The nanobody covered a patch on a RelE/ParE family toxin, part of a type II toxin-antitoxin system from Alphaproteobacteria. This surface comprised a largely nonpolar helix face flanked by charged residues, the histidine-bearing loop after it, and a neighbouring strand and loop.

Toxin sequence: MRLRYTRTALRQIEDALSYTAVRSPQGAAGMRERILAAAALVQDHPRAAQANSRPNTRRVALTPYPYVLFYRIAADEVVITRLRHAARRPLSEARRS

Starting nanobody (VHH) sequence: EVKLVESGGGLVQPGGSLRLSCAASGFTVSKNVMAWYRQTPGKQRDLVADILPDGSTSYGDSVKGRFTISRDNTKNTVYLQMNSLKPEDTAVYYCTAIDFELLGKPGGGRSWGQGTQVTVSS

Folding the sequences together gives this model.
């Protein structure tokens, strides 16, 4: 399948990598490689990752980085739609676990 | 240690059939995405087929309707049944195991076998 990034996804990836690079250039480089590896695998195996709540959407945790990559499956392409910080807000999720 | 061993390759006439096997050790095939890739010299590895932990399958466009991926969980083995073989199917075929939960870790979550040669020639 073809792989495409939305403008929103590209901005969120750039922002996350820049934020990480300020603190750890090596960490940002590792995260970039992790994102590229995840994107390649979802391109080949689009239905293997965890289903999201919305139809035809899926998510991949980028462990150990605190980010989740979101994508949508269309007829002949995989579209990376968002990168979001995992557990950014909810202490409630941390407390419950 | 994770180990994948492909077998069943060989020389076959156009229109013929082969069955590839991928014996796995060190992990459980039913808990992983299992896939077959193929590679011709000088080219990248192309996805041929996958089977997900839930048993669903998908295929590359050039092999749909001709190839079938399956697994035997009691033998911890994945198969690729290849029918109606064409000269264009000539390649080294690789079995791979993919753990999406390990994808984000150093070293990745993908393991490869050594490959088995398939040659389709009259």
């Amino acid at each position: 399948m073809r792989l495409r990034y939305t403008r929103t996804a590209l901005r969120q990836i750039e922002d996350a990598l820049s934020y990480t690079a300020v603190r750890s250039p090596q960490g940002a480089a590792g995260m970039r490689e992790r994102i590229l590896a995840a994107a390649a695998l979802v391109q080949d195996h689009p239905r293997a990752a965890q289903a999201n709540s919305r139809p035809n959407t899926r998510r991949v945790a980028l462990t150990p980085y605190p980010y989740v990559l979101f994508y949508r499956i269309a007829a002949d392409e995989v579209v990376i739609t968002r990168l979001r910080h995992a557990a950014r807000r909810p202490l409630s999720e941390a407390r419950r676990s | 240690e994770v180990k994948l061993v492909e077998s069943g390759g060989g020389l076959v006439q156009p229109g013929g059939s082969l069955r590839l096997s991928c014996a796995a050790s060190g992990f459980t095939v039913s808990k992983n995405v299992m896939a077959w890739y193929r590679q011709t010299p000088g080219k990248q590895r192309d996805l041929v087929a996958d089977i997900l932990p839930d048993g669903s399958t998908s295929y590359g466009d050039s092999v749909k309707g001709r190839f079938t991926i399956s697994r035997d969980n009691t033998k911890n083995t994945v198969y690729l049944q290849m029918n109606s073989l064409k000269p264009e199917d000539t390649a080294v075929y690789y079995c791979t195991a993919i753990d999406f939960e390990l994808l984000g870790k150093p070293g990745g979550g993908r393991s490869w076998g050594q490959g088995t040669q398939v040659t389709v020639s009259s």

Residues are numbered sequentially along each chain, without an antibody scheme, and all replacements were in the nanobody. The structures and the direction of every change in binding were computed, and none was checked by experiment.

## Round 1: A35N and R110K

In the starting design, A35 in CDR1 grazed toxin H45, and R110 in CDR3 lay against toxin L41. With A35N and R110K, the design ranked lower and was set aside. No reliable binding geometry emerged, so neither replacement could be singled out.

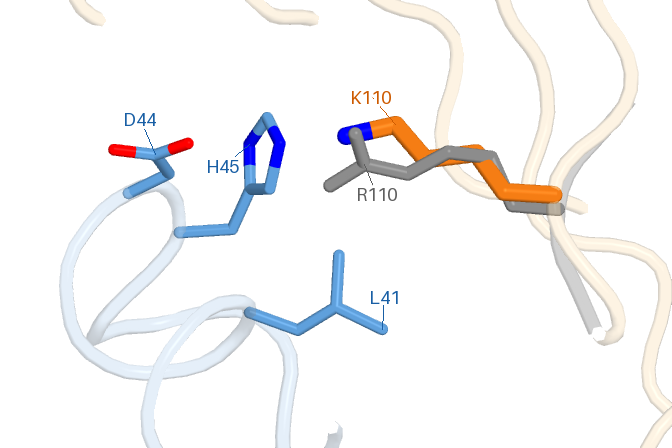
R110K laid onto the earlier pose near toxin L41, D44 and H45, with the old side chain gray, the new one orange and toxin residues blue. Here and below, any dashes link polar atoms that lie close in one sampled model; only those that persist from model to model count as bonds in the text.

## Round 2: L52Y

L52Y replaced a CDR2 leucine that touched toxin R47 and A48. It was predicted to be very helpful, and the variant became the running best. The tyrosine rested against toxin H45 and R47 and hydrogen-bonded to the R47 backbone, probably anchoring the loop as leucine could not. Elsewhere, nanobody R110 gained a salt bridge to toxin D44, while nanobody K105 lost a backbone hydrogen bond to toxin T63.

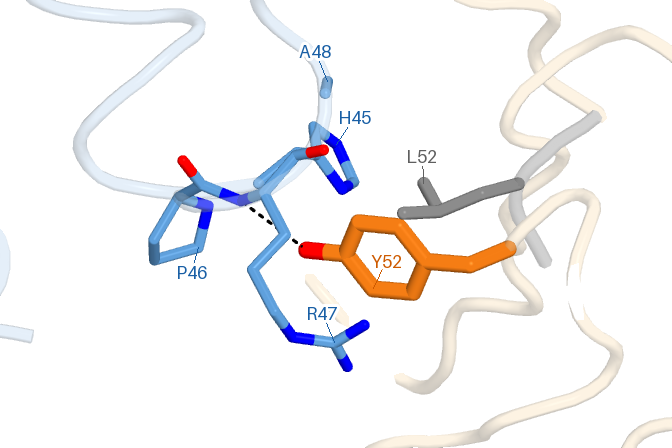
L52Y beside toxin H45, P46, R47 and A48.

## Round 3: L103F

L103F enlarged a CDR3 residue that met R34, A37 and A38 on the toxin helix. The replacement was expected to hurt and was dropped. Phenylalanine exchanged toxin A37 for L41 and V60, and its backbone hydrogen-bonded to toxin R34. These contacts did not explain the decline.

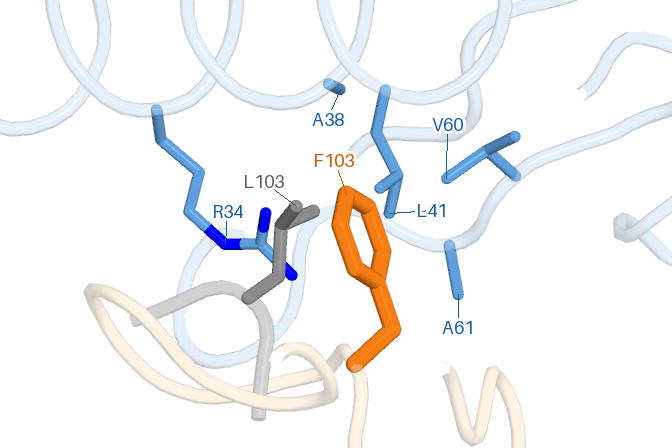
L103F near toxin R34, A38, L41 and V60, with the old nanobody laid onto the new pose.

## Round 4: D50Q

D50 in CDR2, which touched and hydrogen-bonded to toxin H45, became glutamine. The variant ranked far below the running best and could not be placed reliably. A short carboxylate may have suited the histidine better than a longer, neutral amide.

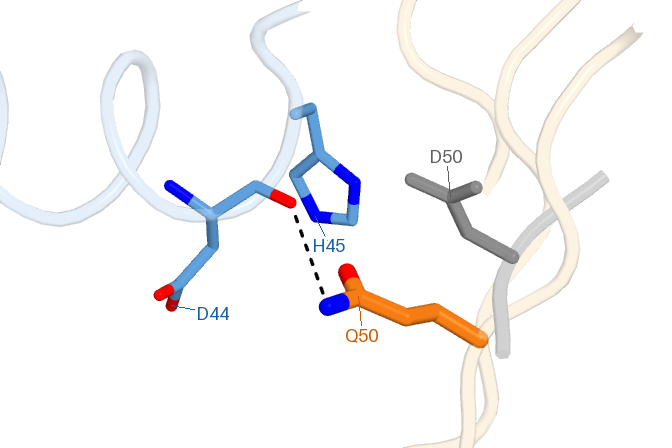
D50Q beside toxin D44 and H45.

## Round 5: Y52E

Y52E replaced the ring that contacted toxin H45 and R47. It was predicted to be very harmful, and the binding geometry became uncertain. A negative charge near toxin R47 was apparently no substitute for aromatic packing.

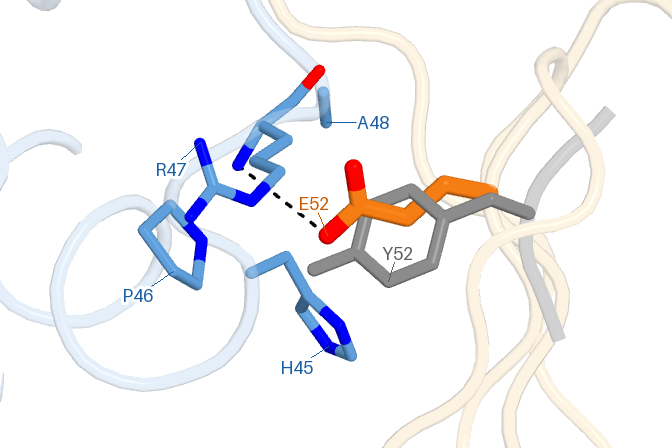
Y52E with toxin H45, P46, R47 and A48.

## Round 6: F100M and R110Y

F100M and R110Y were made together in CDR3. F100 had touched toxin L41, V42, A48, A49 and V60, while R110 had met toxin L41, paired with D44 and hydrogen-bonded to the A40 backbone. The variant ranked higher and became the running best. M100 kept all its predecessor's partners except V42, and Y110 lay against toxin L41 and H45. Aromatic packing and a flexible methionine may have outweighed the lost polar bonds, but their contributions were not separated.

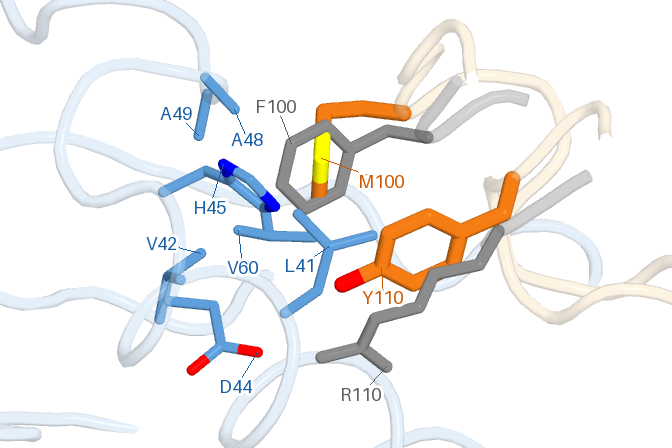
F100M and R110Y among toxin L41, D44, H45, A48 and V60.

## Round 7: L103V and G109W

L103V shortened the side chain touching toxin R34, A37 and A38, and G109W replaced a CDR3 glycine that only brushed toxin L41. The pair was expected to help, and both were carried forward. W109 covered toxin R34, A37, A38 and L41, plausibly burying the helix face, while V103 met toxin L41 and V60. Nanobody G104 gained a backbone hydrogen bond to toxin R34, and nanobody P106 reached toxin R34 and P64. Of M100's toxin partners, only A48 remained.

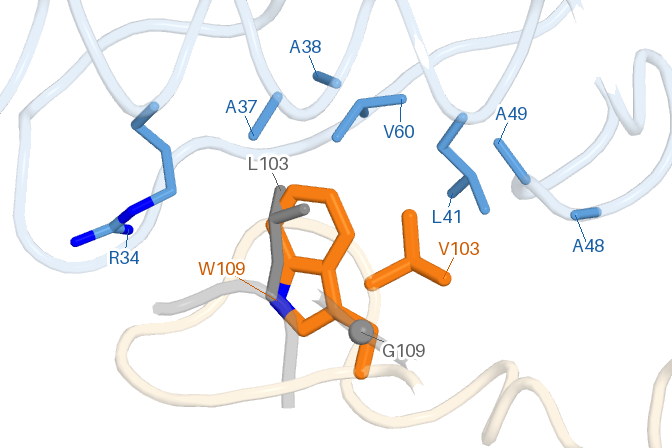
L103V and G109W near toxin R34, A37, A38, L41 and V60, with the old nanobody laid onto the new pose.

## Round 8: P106W and W109M

P106W changed the proline against toxin R34 and P64, and W109M changed the ring spanning the helix. This design ranked far lower. The nanobody shifted, leaving W106 skimming toxin A37 and M109 touching only toxin L41. Nanobody V103 and G104 lost their contacts, although M100 regained its earlier ones. Reduced helix coverage was a likely cause, perhaps compounded by losing proline's rigidity.

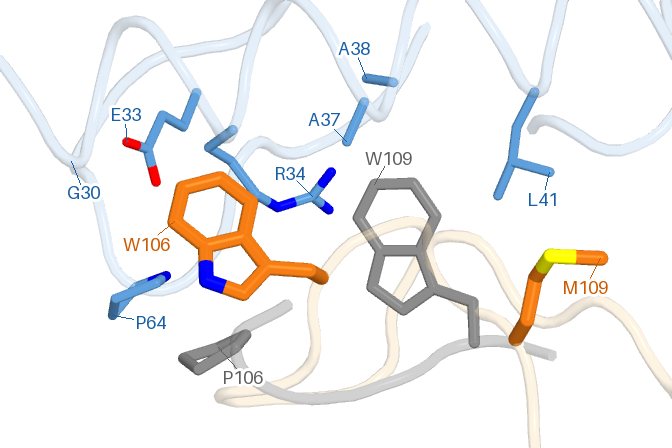
W109M and P106W near toxin R34, A37, A38, L41 and P64.

## Round 9: W109G

W109G alone removed the side chain covering toxin R34, A37, A38 and L41. It was expected to hurt greatly. Glycine hardly reached toxin L41, V103 left toxin L41 and V60, and P106 left toxin R34, while M100 recovered its former partners. The tryptophan thus seemed both to cover the helix and to organize CDR3, and it probably drove the gain in round 7.

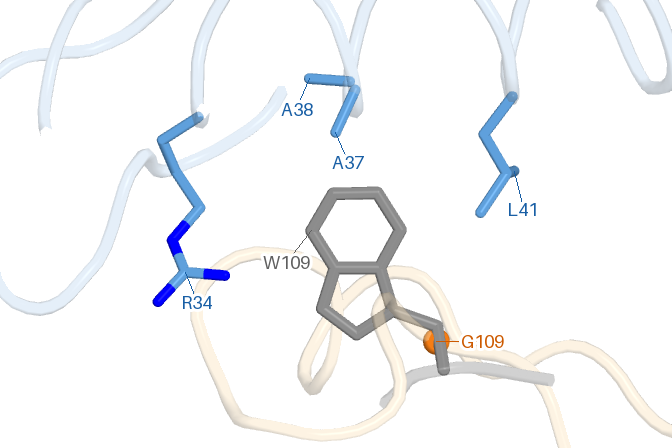
W109G facing toxin R34, A37, A38 and L41.

## Round 10: Y52M

Y52M put methionine in place of the tyrosine lying along toxin H45 and R47. The result ranked far below the running best, with no dependable model of the complex. Nonpolar bulk without a ring or hydroxyl appeared insufficient here.

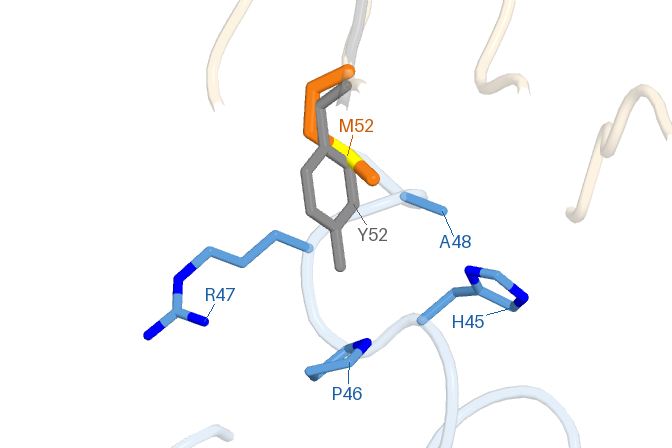
Y52M next to toxin H45, P46, R47 and A48.

## Round 11: I98T

I98 in CDR3, which bridged toxin L41 and H45, became threonine. This was predicted to be very harmful, and the nanobody's placement was unresolved. A smaller, polar side chain probably filled the space beside the toxin leucine poorly.

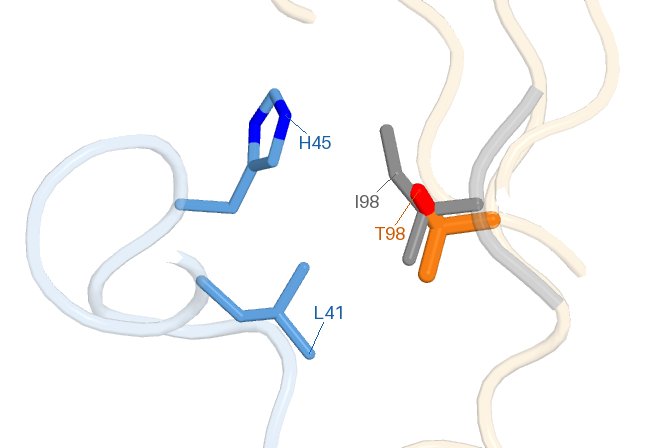
I98T beside toxin L41 and H45.

## Round 12: I98S and Y110V

I98S altered the same bridge between toxin L41 and H45, and Y110V replaced a ring that by now touched only toxin L41. Together they ranked far lower. No trustworthy contacts emerged, but shrinking both side chains may have uncovered that leucine, consistent with round 11.

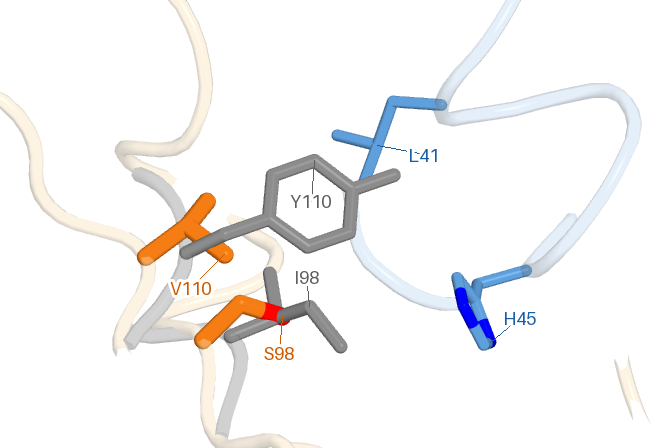
Y110V and I98S laid onto the earlier pose near toxin L41 and H45.

## Round 13: Y52L and W109G

Y52L and W109G restored the starting residues where tyrosine met toxin H45 and R47 and tryptophan covered the helix. The combination was expected to hurt severely. In a shifted pose, L52 touched toxin R47 and A48, G109 made no lasting contact, and nanobody D54 lost its salt bridge to toxin R47. Anchors on both loop and helix appeared to have been removed.

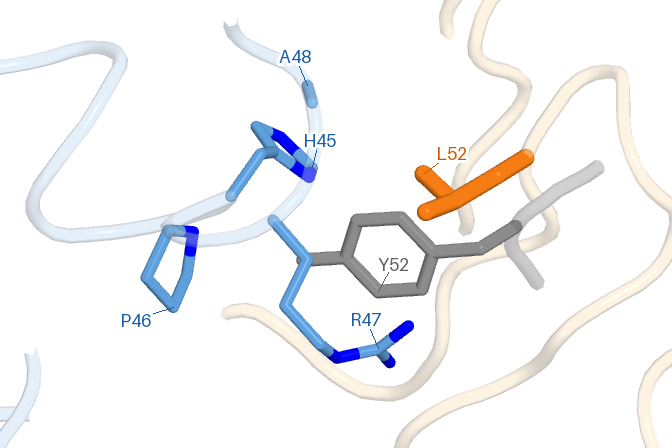
Y52L near toxin H45, P46, R47 and A48.

## Round 14: A35E and Y110W

A35E introduced a charge where alanine grazed toxin H45, and Y110W enlarged the ring on toxin L41. The variant ranked far lower and lacked a credible pose. A buried charge or an oversized ring could have been responsible.

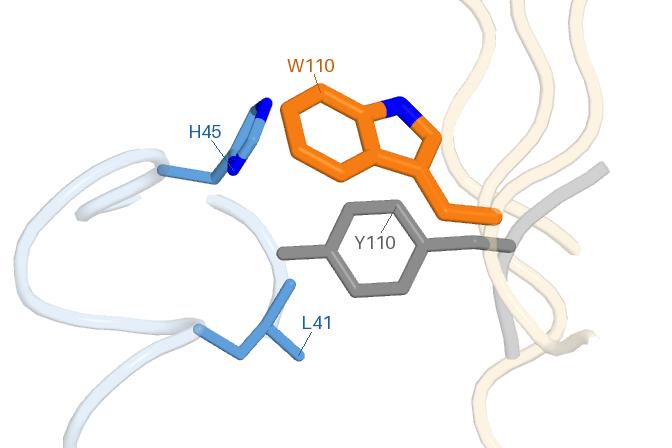
Y110W beside toxin L41 and H45.

## Round 15: V33S and M100L

V33S changed a CDR1 valine touching toxin H45 and A48, and M100L changed another partner of A48. The pair was predicted to be very harmful, and its contacts could not be established. Serine may have removed nonpolar cover from the loop, or branched leucine may have fitted poorly.

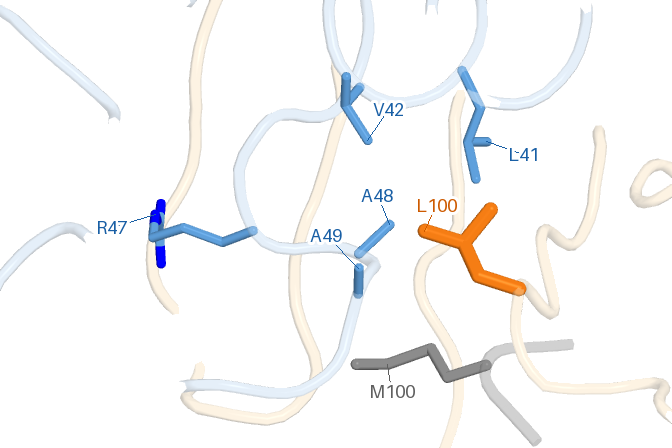
M100L laid onto the earlier pose near toxin L41, V42, A48 and A49.

## Round 16: A35V and S56W

A35V enlarged the alanine near toxin H45, and S56W replaced a CDR2 serine hydrogen-bonded to toxin R47. This design fell far lower in the ranking, without a reliable binding geometry. Crowding at either site, or loss of the serine's bond, offered plausible explanations.

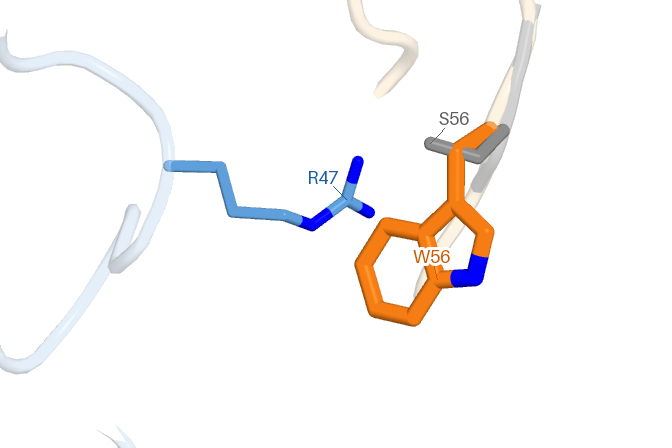
S56W laid onto the earlier pose beside toxin R47.

## Round 17: Y52L

Y52L was made alone, replacing the tyrosine against toxin H45 and R47. It was expected to hurt greatly. Leucine still touched toxin R47 but lost H45 and the backbone hydrogen bond, and nanobody P106 left toxin R34. The result mirrored round 2, suggesting that tyrosine's contacts still mattered after CDR3 had changed.

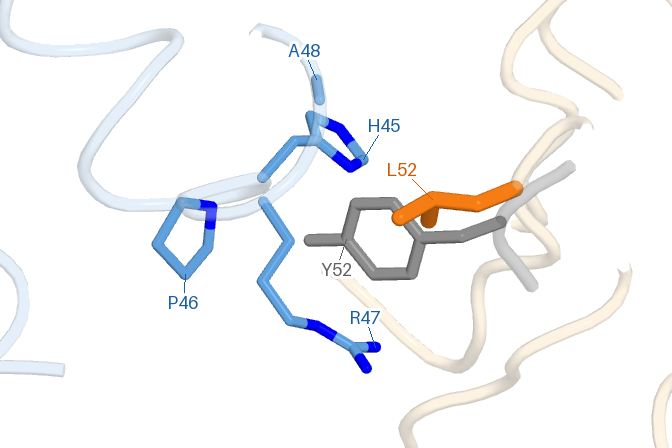
Y52L with toxin H45, P46, R47 and A48.

## What the predictions favored

The best design came from round 7 and carried L52Y, F100M, L103V, G109W and R110Y. It ranked far above the start, with a confidently predicted interface.

Final sequence: EVKLVESGGGLVQPGGSLRLSCAASGFTVSKNVMAWYRQTPGKQRDLVADIYPDGSTSYGDSVKGRFTISRDNTKNTVYLQMNSLKPEDTAVYYCTAIDMELVGKPGGWYSWGQGTQVTVSS

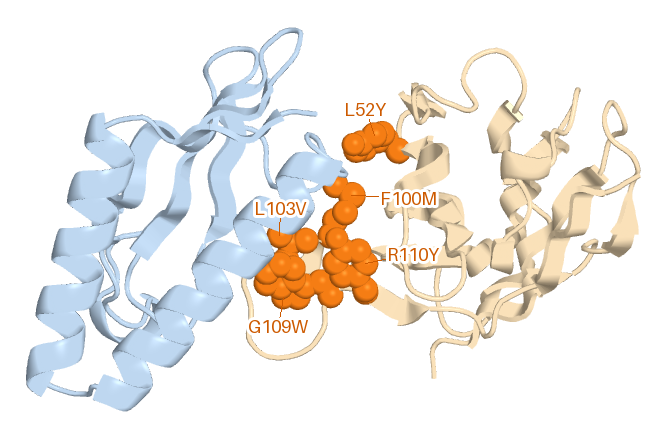
The final complex, with the toxin pale blue, the nanobody pale orange and side chains differing from the start as orange spheres.

On the toxin's H45 to A48 loop, the predictions favored tyrosine at nanobody position 52, combining a ring with a hydrogen bond, and aspartate at 50. Nanobody V33, Y37 and L47 also surrounded toxin H45, and nanobody D54 and S56 gave toxin R47 polar partners, although none of these was tested alone.

On the toxin helix, they favored broad nonpolar cover from tryptophan at 109 and isoleucine at 98. Nanobody M100, V103 and Y110 accompanied these, but their individual value was unresolved.

The predictions argued against leucine, methionine or glutamate at 52, glutamine at 50, small polar residues at 98, phenylalanine at 103 and loss of the ring at 109. Every variant that enlarged nanobody A35 also ranked lower, though each carried a second replacement.